Scientist: The target is an NYN domain-containing protein from Arabidopsis, possibly just one domain of it: MGEAITALLWDLEDFPIPNGRCLCSFVENIKSALRDAGYLSDSVTIYVYSDTKNESPPAFWHEFIHAGILVRHVGDNHSRVMSMIEDIVLFGRVNRDDYGSGTGTPKHLIVVSKSIPEDPLLVRALEAMKGKGYNILLAQHDEHDDYDVALAIASDVWVWETLFDGGEPLGPYVTDTDSEE

The starting binder is an antibody Fv, numbered sequentially along each chain: VH: QVQLVQSGAEVKKPGASVKVSCKASGYDFTSAYIHWVRQAPGQGLEWMGTILNEYGLTNYAQKFQGRVSMTRDTSTSTVYMELSSLRYEDTAVYYCARRKLRSSDDSSSSSRVYLDYWGQGTLVTVSS VL: QSVLTQPASVSGSPGQSITISCTGTSSDVGRIDYVSWYQQHPGKAPKLMIYEVSKRPSGVSSRFSGSKSGNTASLTISGLQAEDEADYYCFSPSKYNNYVFGGGTKLTVL

Predicted complex (target, then binder):
Amino acid sequence: MGEAITALLWDLEDFPIPNGRCLCSFVENIKSALRDAGYLSDSVTIYVYSDTKNESPPAFWHEFIHAGILVRHVGDNHSRVMSMIEDIVLFGRVNRDDYGSGTGTPKHLIVVSKSIPEDPLLVRALEAMKGKGYNILLAQHDEHDDYDVALAIASDVWVWETLFDGGEPLGPYVTDTDSEE
Amino acid sequence: QVQLVQSGAEVKKPGASVKVSCKASGYDFTSAYIHWVRQAPGQGLEWMGTILNEYGLTNYAQKFQGRVSMTRDTSTSTVYMELSSLRYEDTAVYYCARRKLRSSDDSSSSSRVYLDYWGQGTLVTVSS
Amino acid sequence: QSVLTQPASVSGSPGQSITISCTGTSSDVGRIDYVSWYQQHPGKAPKLMIYEVSKRPSGVSSRFSGSKSGNTASLTISGLQAEDEADYYCFSPSKYNNYVFGGGTKLTVL
């Protein structure tokens, strides 16, 4: 019996809530974005990483709690990335197919972080999860951003505001071998 | 009770390889990293690298890139460190040490970046 | 090369308090907020004494305390005893999930 599952790992310091939005429909928007892109998921577990010195008011954090979102308040960028790697590993351990079902239930990781091109251990953790059958899904700030690592790892990439709103990923990843025109 | 037991002392010639084992017991082997730290005679502690045993993810100090390999066998709860192309300056005591992952119910914002349990050490002597 | 600087040696008499410093060279390396301290007696494996700057593991005497100020962490041993004579190392994460030890401090009692 397999359940299609997703973890969304969100570096809040690098990717704030888009201007004028709230978390009220966020989980449903993520599910809609996944479904419309062909990634079925029965559940989405969301991890948020923020600096301990983030001075947002308590009401801001209560939105996350109300949405059922785990917020990790950590010391700096290094701590946010380390916590993210550990949550990926823990998510994989809790959800592994230990009993040899062999069904390969759909599993997705959405990673919202600027650290992917710069942190080799995070990249290797995502590659390992991809080797375990996870679809790696990424977000970036702008449709003109260029993530070489994203092209090598990801099944799909969104502009963050579009993903937040439940919209479509950036165009398909195709090889340029079709340049014979 | 958490315990890390390492393999016995070794004597090697320059250019050879050595493989040191570290057998873990008393905890869930998949819930931790194992770090390798060495100490040359009369010298301080030197970090060599780490392995996260769940997926065998490794990260090595730049100094050892290309010479060190860390692996694990989950069925025996054992981590291995192999150092190749040995030189006289590789003579040292080699320690394995555990860095525990956060527990699944830990709401703490702090990462665990400390080495709470250590193996007894393995002396590797490189001589001709 | 080490980016955590410790004094090579410190000394004190029984009953005194002594402090061992550990200074990082940049905020990206030697992250003082995550420093841990290890005691090593001759011929023995290191033992964790302090983690996350100031926390003591179970079984470590309250005579050992840790603090930080700016880019320097400190290990303080109060009520110095003969068995405290050992080498002491600070340890911290650095960039790209690497780690670094300080150079070590030899504590001599009396």
């Amino acid at each position: 019996m397999g359940e299609a599952i997703t973890a969304l790992l969100w570096d809040l310091e690098d990717f704030p809530i888009p201007n004028g939005r709230c978390l009220c429909s966020f989980v449903e928007n993520i599910k809609s974005a996944l479904r419309d892109a062909g990634y079925l998921s029965d559940s989405v577990t969301i991890y948020v990483y923020s600096d301990t010195k983030n001075e947002s008011p308590p009401a801001f954090w209560h939105e996350f709690i109300h949405a059922g979102i785990l917020v990790r308040h950590v010391g700096d960028n290094h701590s946010r990335v380390m916590s993210m790697i550990e949550d990926i590993v823990l998510f994989g351990r809790v959800n592994r197919d230990d009993y040899g079902s062999g069904t390969g239930t759909p599993k997705h990781l959405i990673v919202v972080s600027k650290s992917i091109p710069e942190d080799p251990l995070l990249v290797r953790a995502l590659e390992a999860m991809k080797g375990k059958g996870y679809n790696i899904l990424l977000a970036q700030h702008d449709e003109h951003d260029d993530y070489d690592v994203a092209l090598a790892i990801a099944s799909d990439v969104w502009v963050w505001e579009t993903l937040f709103d439940g919209g479509e990923p950036l165009g398909p990843y195709v090889t340029d071998t079709d340049s014979e025109e | 009770q958490v315990q890390l037991v390492q393999s016995g002392a070794e004597v090697k010639k320059p250019g050879a390889s050595v493989k040191v084992s570290c057998k873990a017991s008393g905890y869930d082997f998949t819930s931790a990293y194992i770090h390798w730290v060495r100490q040359a005679p009369g010298q301080g502690l030197e970090w060599m690298g780490t392995i996260l045993n769940e997926y065998g993810l490794t990260n090595y100090a730049q100094k050892f890139q290309g010479r060190v390999s860390m692996t694990r066998d989950t069925s025996t709860s054992t981590v291995y460190m192999e150092l190749s192309s040995l030189r006289y300056e590789d003579t040292a005591v080699y320690y394995c040490a555990r860095r525990k992952l956060r527990s699944s119910d830990d709401s703490s914002s702090s990462s665990r970046v400390y080495l709470d349990y250590w193996g007894q050490g393995t002396l590797v002597t490189v001589s001709s | 090369q080490s980016v955590l600087t410790q004094p090579a040696s410190v000394s004190g008499s029984p009953g005194q308090s002594i402090t061992i410093s550990c200074t990082g060279t940049s905020s990206d390396v030697g992250r003082i907020d995550y420093v841990s301290w290890y005691q090593q007696h001759p011929g023995k494996a290191p033992k964790l004494m302090i983690y996350e700057v100031s926390k003591r593991p179970s079984g470590v005497s309250s005579r050992f305390s840790g603090s930080k100020s700016g880019n320097t962490a400190s290990l303080t041993i109060s009520g110095l005893q003969a068995e405290d004579e050992a080498d002491y190392y600070c340890f911290s994460p650095s960039k790209y999930n690497n780690y670094v030890f300080g150079g070590g401090t030899k504590l001599t009692v009396l």

Where does it sit?

Colleague: Mainly on the target's helix from His78 to Arg93, and on a second helix bearing Leu121 and Arg124. The heavy-chain loops cover Glu86, Val89 and Arg93, while the light-chain loops lie around His78. All structures and outcomes here are computed predictions about the interface, not measurements.

Scientist: What does heavy-chain L57F + S111H do?

Colleague: Predicted binding is much weaker. Heavy-chain Leu57, in CDR-H2, rests against target Ala125, while Ser111, in CDR-H3, touches target Met82 and hydrogen-bonds to Ser83. The rings may be too bulky, but the variant has no reliable pose to show that.

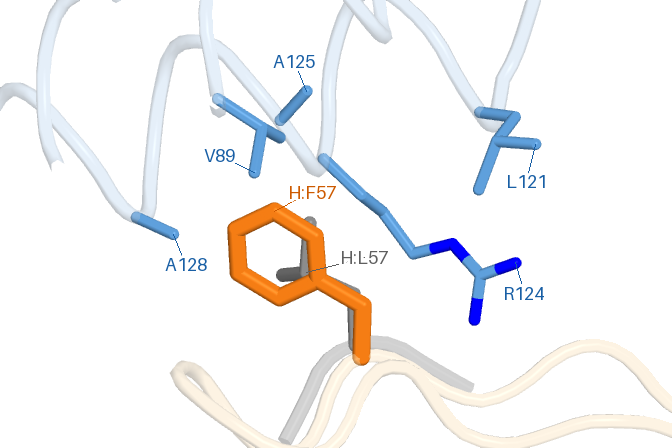
Heavy-chain L57F near target Arg124 and Ala125, with the old side chain gray, the new one orange and target residues blue. In every panel, a dashed line is a polar contact in that particular model; a bond that most other predictions lack is treated as absent in the text.

Scientist: And light-chain N97S, in CDR-L3?

Colleague: It is predicted to strengthen binding greatly, and becomes the running best. Asparagine only lies against target Leu121. Serine keeps that contact and hydrogen-bonds to target Asp119 through both backbone and side chain. Its smaller size probably lets the loop settle near the carboxylate.

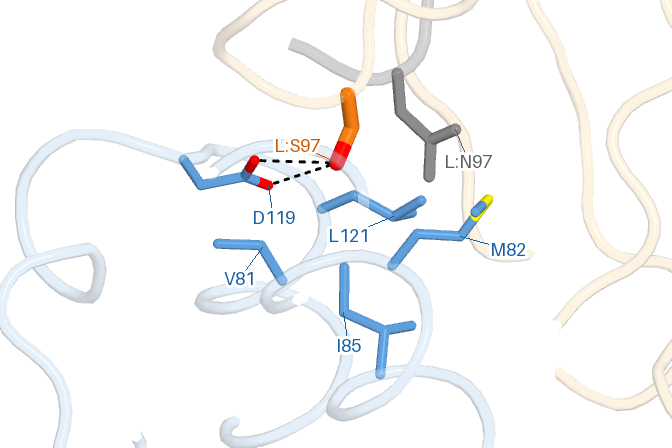
Light-chain N97S with target Met82, Asp119 and Leu121.

Scientist: What about heavy-chain V113F + light-chain S94A?

Colleague: This variant scores above the running best, so both substitutions carry forward. In CDR-H3, valine reaches target Met82, whereas phenylalanine covers Ser79 too. Light-chain position 94 only grazes target His78 either way. The ring's broader packing is a plausible cause, though this pair doesn't isolate it.

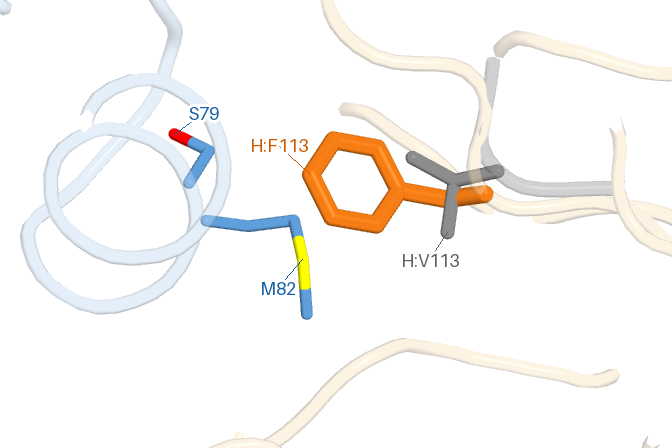
Heavy-chain V113F with target Ser79 and Met82.

Scientist: How does heavy-chain S103V + light-chain R31N compare?

Colleague: Predicted binding is about the same, so neither is kept. In CDR-L1, asparagine gives up arginine's salt bridge to target Asp51, but still bonds to the Gly75 backbone and adds a hydrogen bond to Asp76, perhaps an even trade. Heavy-chain position 103 hardly meets the target with either residue.

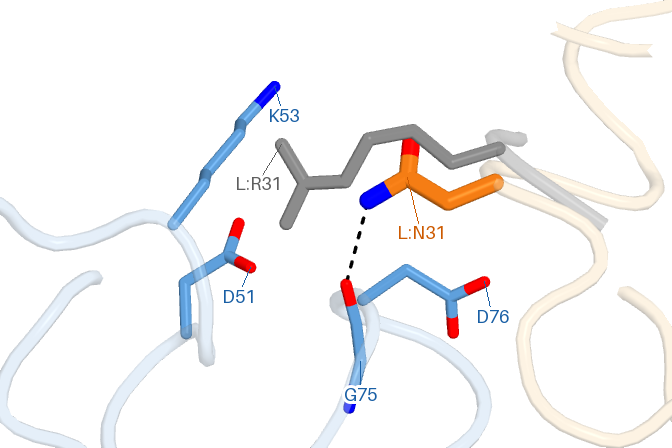
Light-chain R31N with target Asp51, Gly75 and Asp76.

Scientist: What happens with heavy-chain S31Q + light-chain S97Y?

Colleague: It is less likely to bind, by the model. The tyrosine spreads over target His78, Val81 and Met82, but the backbone hydrogen bond from light-chain position 97 to Asp119 disappears. In CDR-H1, glutamine touches target Arg93 without serine's hydrogen bond. The extra packing apparently doesn't repay the lost polar contacts.

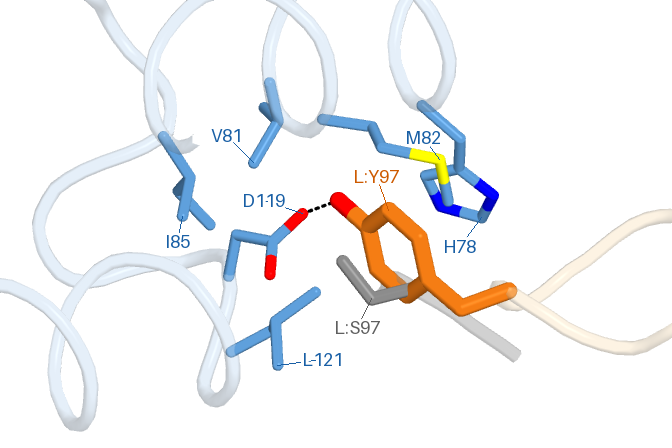
Light-chain S97Y with target His78, Val81, Met82 and Asp119.

Scientist: And heavy-chain L52K + E54D, both in CDR-H2?

Colleague: That scores far below the running best, with no dependable pose. Heavy-chain Leu52 sits against target Val89, and Glu54 forms a salt bridge with target Arg93. Lysine would put charge on a hydrophobic patch, and the shorter aspartate might not reach the arginine.

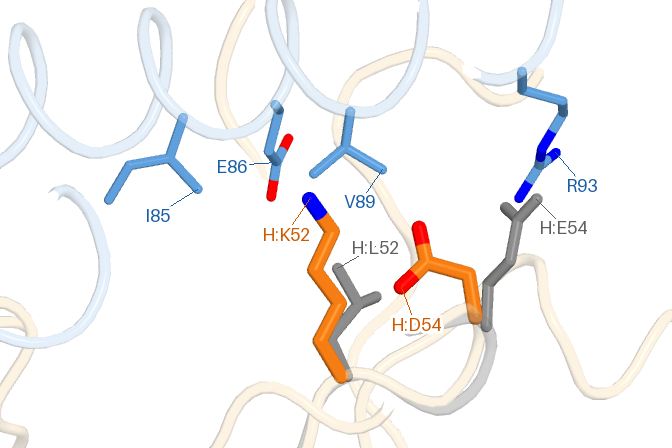
Heavy-chain L52K + E54D laid onto the earlier design's pose, with target Val89 and Arg93.

Scientist: What of heavy-chain R102D + S109N, in CDR-H3?

Colleague: The pair is predicted to weaken binding. Heavy-chain Arg102 forms a salt bridge with target Asp87 and a backbone hydrogen bond to Glu86, despite lying near the positive Arg72. Aspartate loses these, plausibly repelled by the acids. Heavy-chain position 109 stays marginal.

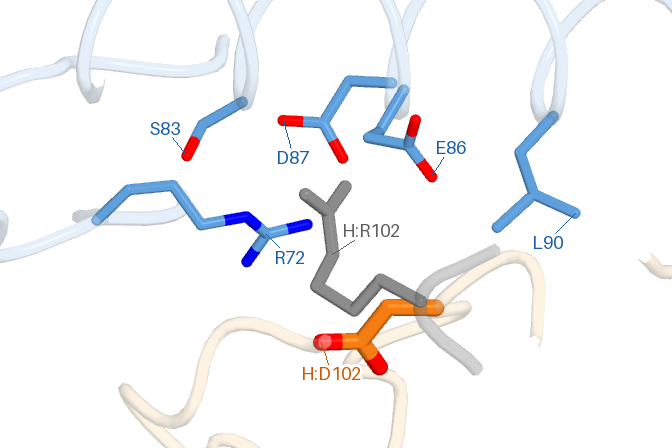
Heavy-chain R102D with target Arg72, Glu86 and Asp87.

Scientist: How does heavy-chain R99D + R102T fare?

Colleague: Predicted binding falls sharply, and the model finds no convincing placement. These CDR-H3 arginines pair with target Glu86 and Asp87, respectively. Removing both and adding a negative charge probably leaves the loop badly matched to that acidic patch.

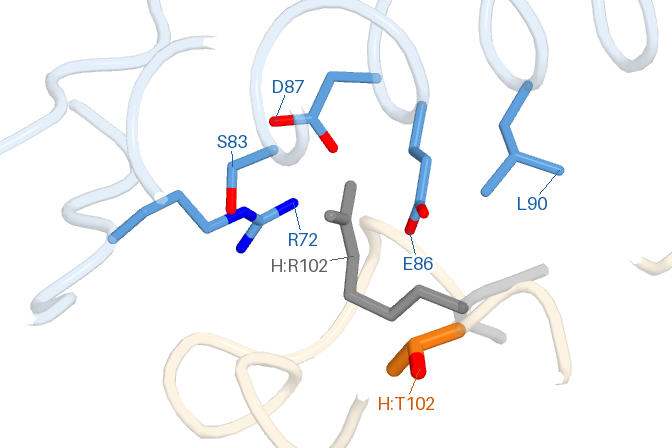
Heavy-chain R102T with target Arg72, Glu86 and Asp87.

Scientist: And heavy-chain L52F + light-chain G30R?

Colleague: It scores below the running best. Phenylalanine meets target Val89 just as leucine does, and the CDR-L1 arginine only brushes Asp76. Elsewhere, heavy-chain Phe113 loses target Ser79 and light-chain Pro93 loses its packing on His78. The added bulk may shift the fit, but the local contacts don't explain the result.

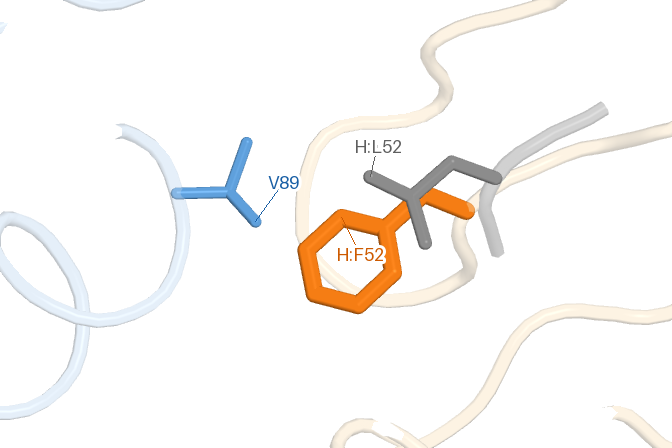
Heavy-chain L52F with target Val89.

Scientist: What about heavy-chain R102W + light-chain S97D?

Colleague: This variant is far less likely to bind, by the model, and its pose is uncertain. Tryptophan cannot replace the salt bridge to target Asp87, and aspartate would face target Asp119, where serine makes hydrogen bonds. Either could be responsible.

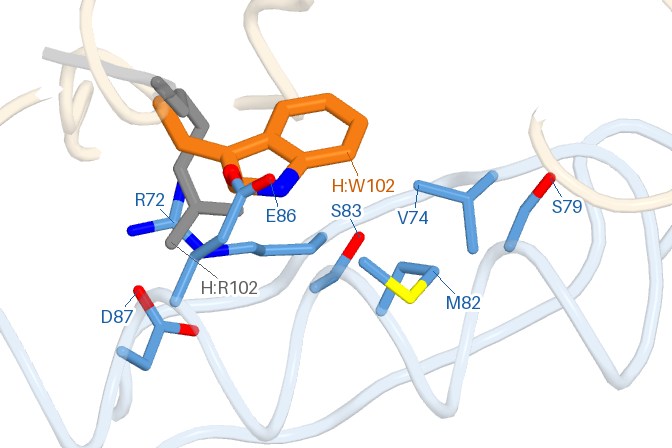
Heavy-chain R102W with target Arg72, Glu86 and Asp87.

Scientist: What does heavy-chain Y33R + S108G give?

Colleague: Much weaker predicted binding, with no trustworthy pose. Heavy-chain Tyr33, in CDR-H1, lies against target Glu86 and hydrogen-bonds to it, while Ser108 only skims target Arg72. Arginine might seem suited to a glutamate, but it removes the ring and could crowd heavy-chain Arg99. Glycine may also loosen CDR-H3.

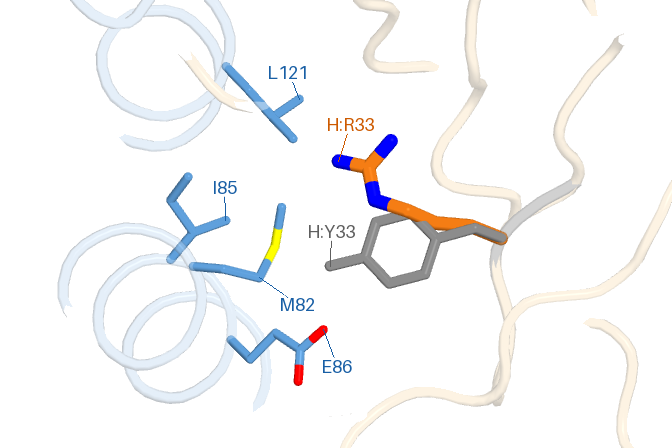
Heavy-chain Y33R laid onto the earlier design's pose, with target Met82, Ile85 and Glu86.

Scientist: And heavy-chain N59M + R102Y?

Colleague: It lands far below the running best in predicted binding. Tyrosine hydrogen-bonds to target Arg72 and Asp87 and lies against Glu86 and Leu90, but offers no salt bridge. In CDR-H2, methionine touches target Pro120 instead of asparagine's Leu121. Lost charge pairing could outweigh the new contacts, though the methionine may contribute.

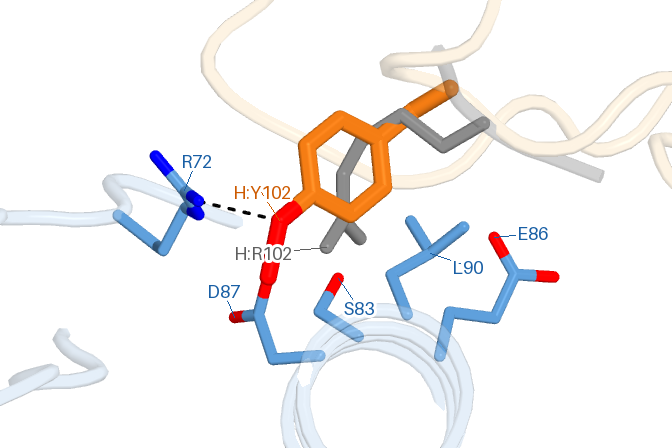
Heavy-chain R102Y with target Arg72, Glu86, Asp87 and Leu90.

Scientist: How about light-chain D33L + Y99F?

Colleague: Predicted binding is stronger, making this the running best. In CDR-L1, leucine lies against target Gly75 as aspartate does, but without the charge. In CDR-L3, phenylalanine packs against target Met82, which tyrosine scarcely reaches, and light-chain Ser97 now touches Met82 as well. Less polar side chains seem to suit these spots, though the credit can't be divided.

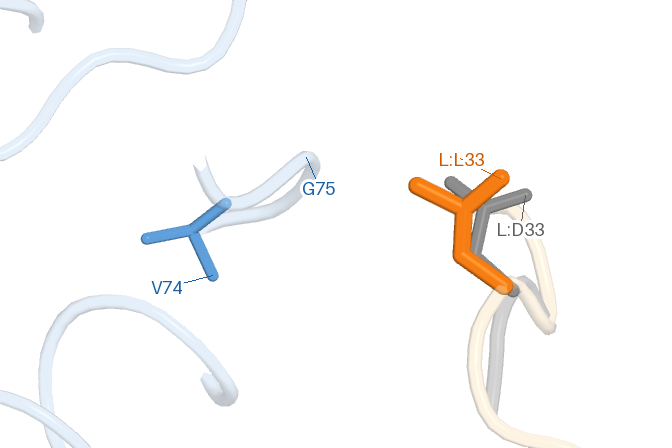
Light-chain D33L with target Val74 and Gly75.

Scientist: What does heavy-chain T58N do on its own?

Colleague: It scores level with the running best and isn't adopted. This CDR-H2 position hydrogen-bonds to target Arg124 through its own backbone, which asparagine does as readily as threonine.

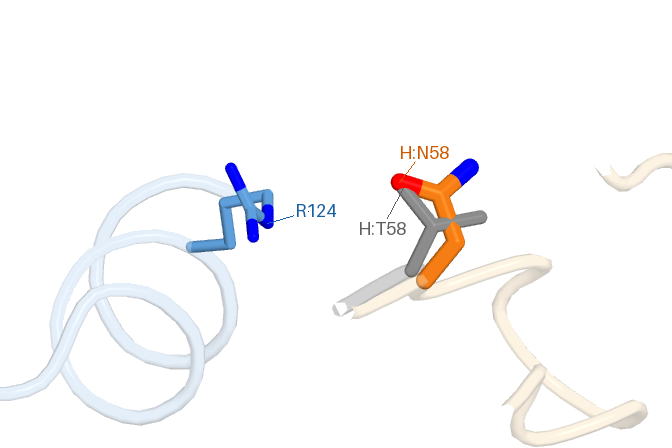
Heavy-chain T58N with target Arg124.

Scientist: And heavy-chain S108K + S109D?

Colleague: Predicted binding hardly moves, so the serines stay. They only skim target Arg72, whereas the new CDR-H3 residues touch Leu70 and His73 and hydrogen-bond along that strand. However, heavy-chain Ser107 loses its bond to Arg72, and heavy-chain Tyr33 and Arg102 lose some packing. Gains and losses may cancel.

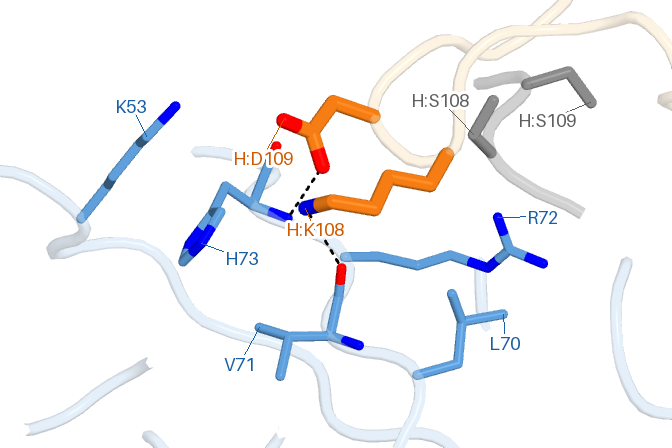
Heavy-chain S108K + S109D with target Leu70, Val71, Arg72 and His73.

Scientist: What about light-chain A94S, restoring the original residue?

Colleague: It leaves predicted binding essentially unchanged, and alanine remains. Both residues only graze target His78 and Met82. That suggests heavy-chain V113F supplied the gain in their earlier pairing, although the background has since changed.

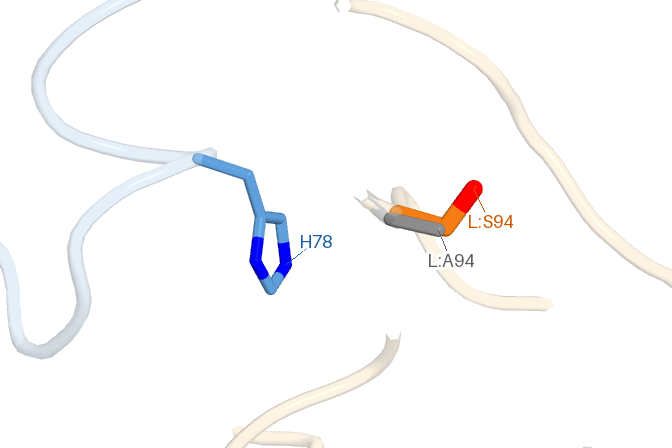
Light-chain A94S with target His78.

Scientist: And heavy-chain R99S + S107R?

Colleague: That is predicted to weaken binding. Serine loses the salt bridge to target Glu86, and heavy-chain Tyr33 lets go of Glu86 too. The new arginine barely meets target Arg72, losing the backbone hydrogen bond that heavy-chain Ser107 makes. A positive charge elsewhere in CDR-H3 doesn't appear to replace the one at position 99.

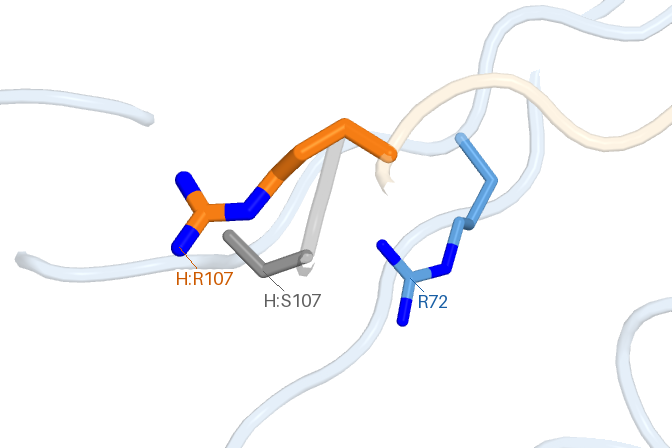
Heavy-chain S107R with target Arg72, the old binder laid onto the new pose.

Scientist: Which design comes out best overall?

Colleague: The one with heavy-chain V113F and light-chain D33L + S94A + N97S + Y99F. It has a confidently modelled interface and far stronger predicted binding than the start: VH: QVQLVQSGAEVKKPGASVKVSCKASGYDFTSAYIHWVRQAPGQGLEWMGTILNEYGLTNYAQKFQGRVSMTRDTSTSTVYMELSSLRYEDTAVYYCARRKLRSSDDSSSSSRFYLDYWGQGTLVTVSS VL: QSVLTQPASVSGSPGQSITISCTGTSSDVGRILYVSWYQQHPGKAPKLMIYEVSKRPSGVSSRFSGSKSGNTASLTISGLQAEDEADYYCFSPAKYSNFVFGGGTKLTVL

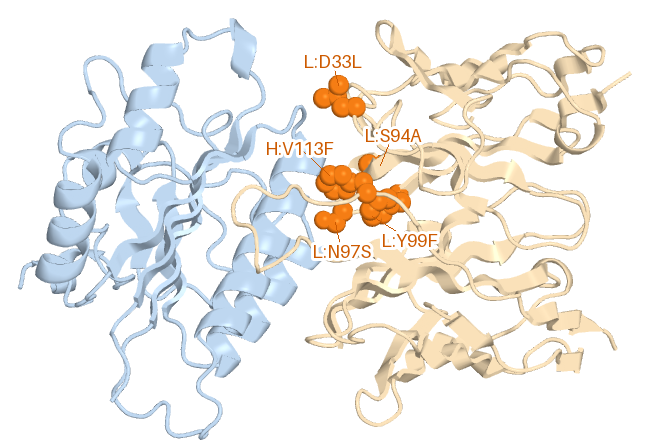
The whole final complex, with the target pale blue, the binder pale orange and side chains that differ from the start as orange spheres.

Scientist: So what does this target want from a binder?

Colleague: The predictions favor positive charge facing its Glu86 and Asp87, from heavy-chain Arg99 and Arg102, with heavy-chain Tyr33 alongside. Every variant replacing one of these scores lower, though each carries a second substitution. At target Asp119 they favor a small hydrogen-bonding residue, light-chain Ser97, the clearest single gain. Around target Met82 and Gly75 they favor nonpolar side chains: heavy-chain Phe113 and light-chain Phe99 and Leu33. Heavy-chain Leu52 and Leu57 cover target Val89 and Ala125, and acidic heavy-chain Asp28 and Glu54 meet target Arg93.

The predictions argue against acids facing the target's acidic residues, and against extra bulk or charge at those heavy-chain leucines or light-chain position 97. Backbone contacts and marginal positions, such as heavy-chain 58 and light-chain 94, tolerate the substitutions tried but show no predicted gain.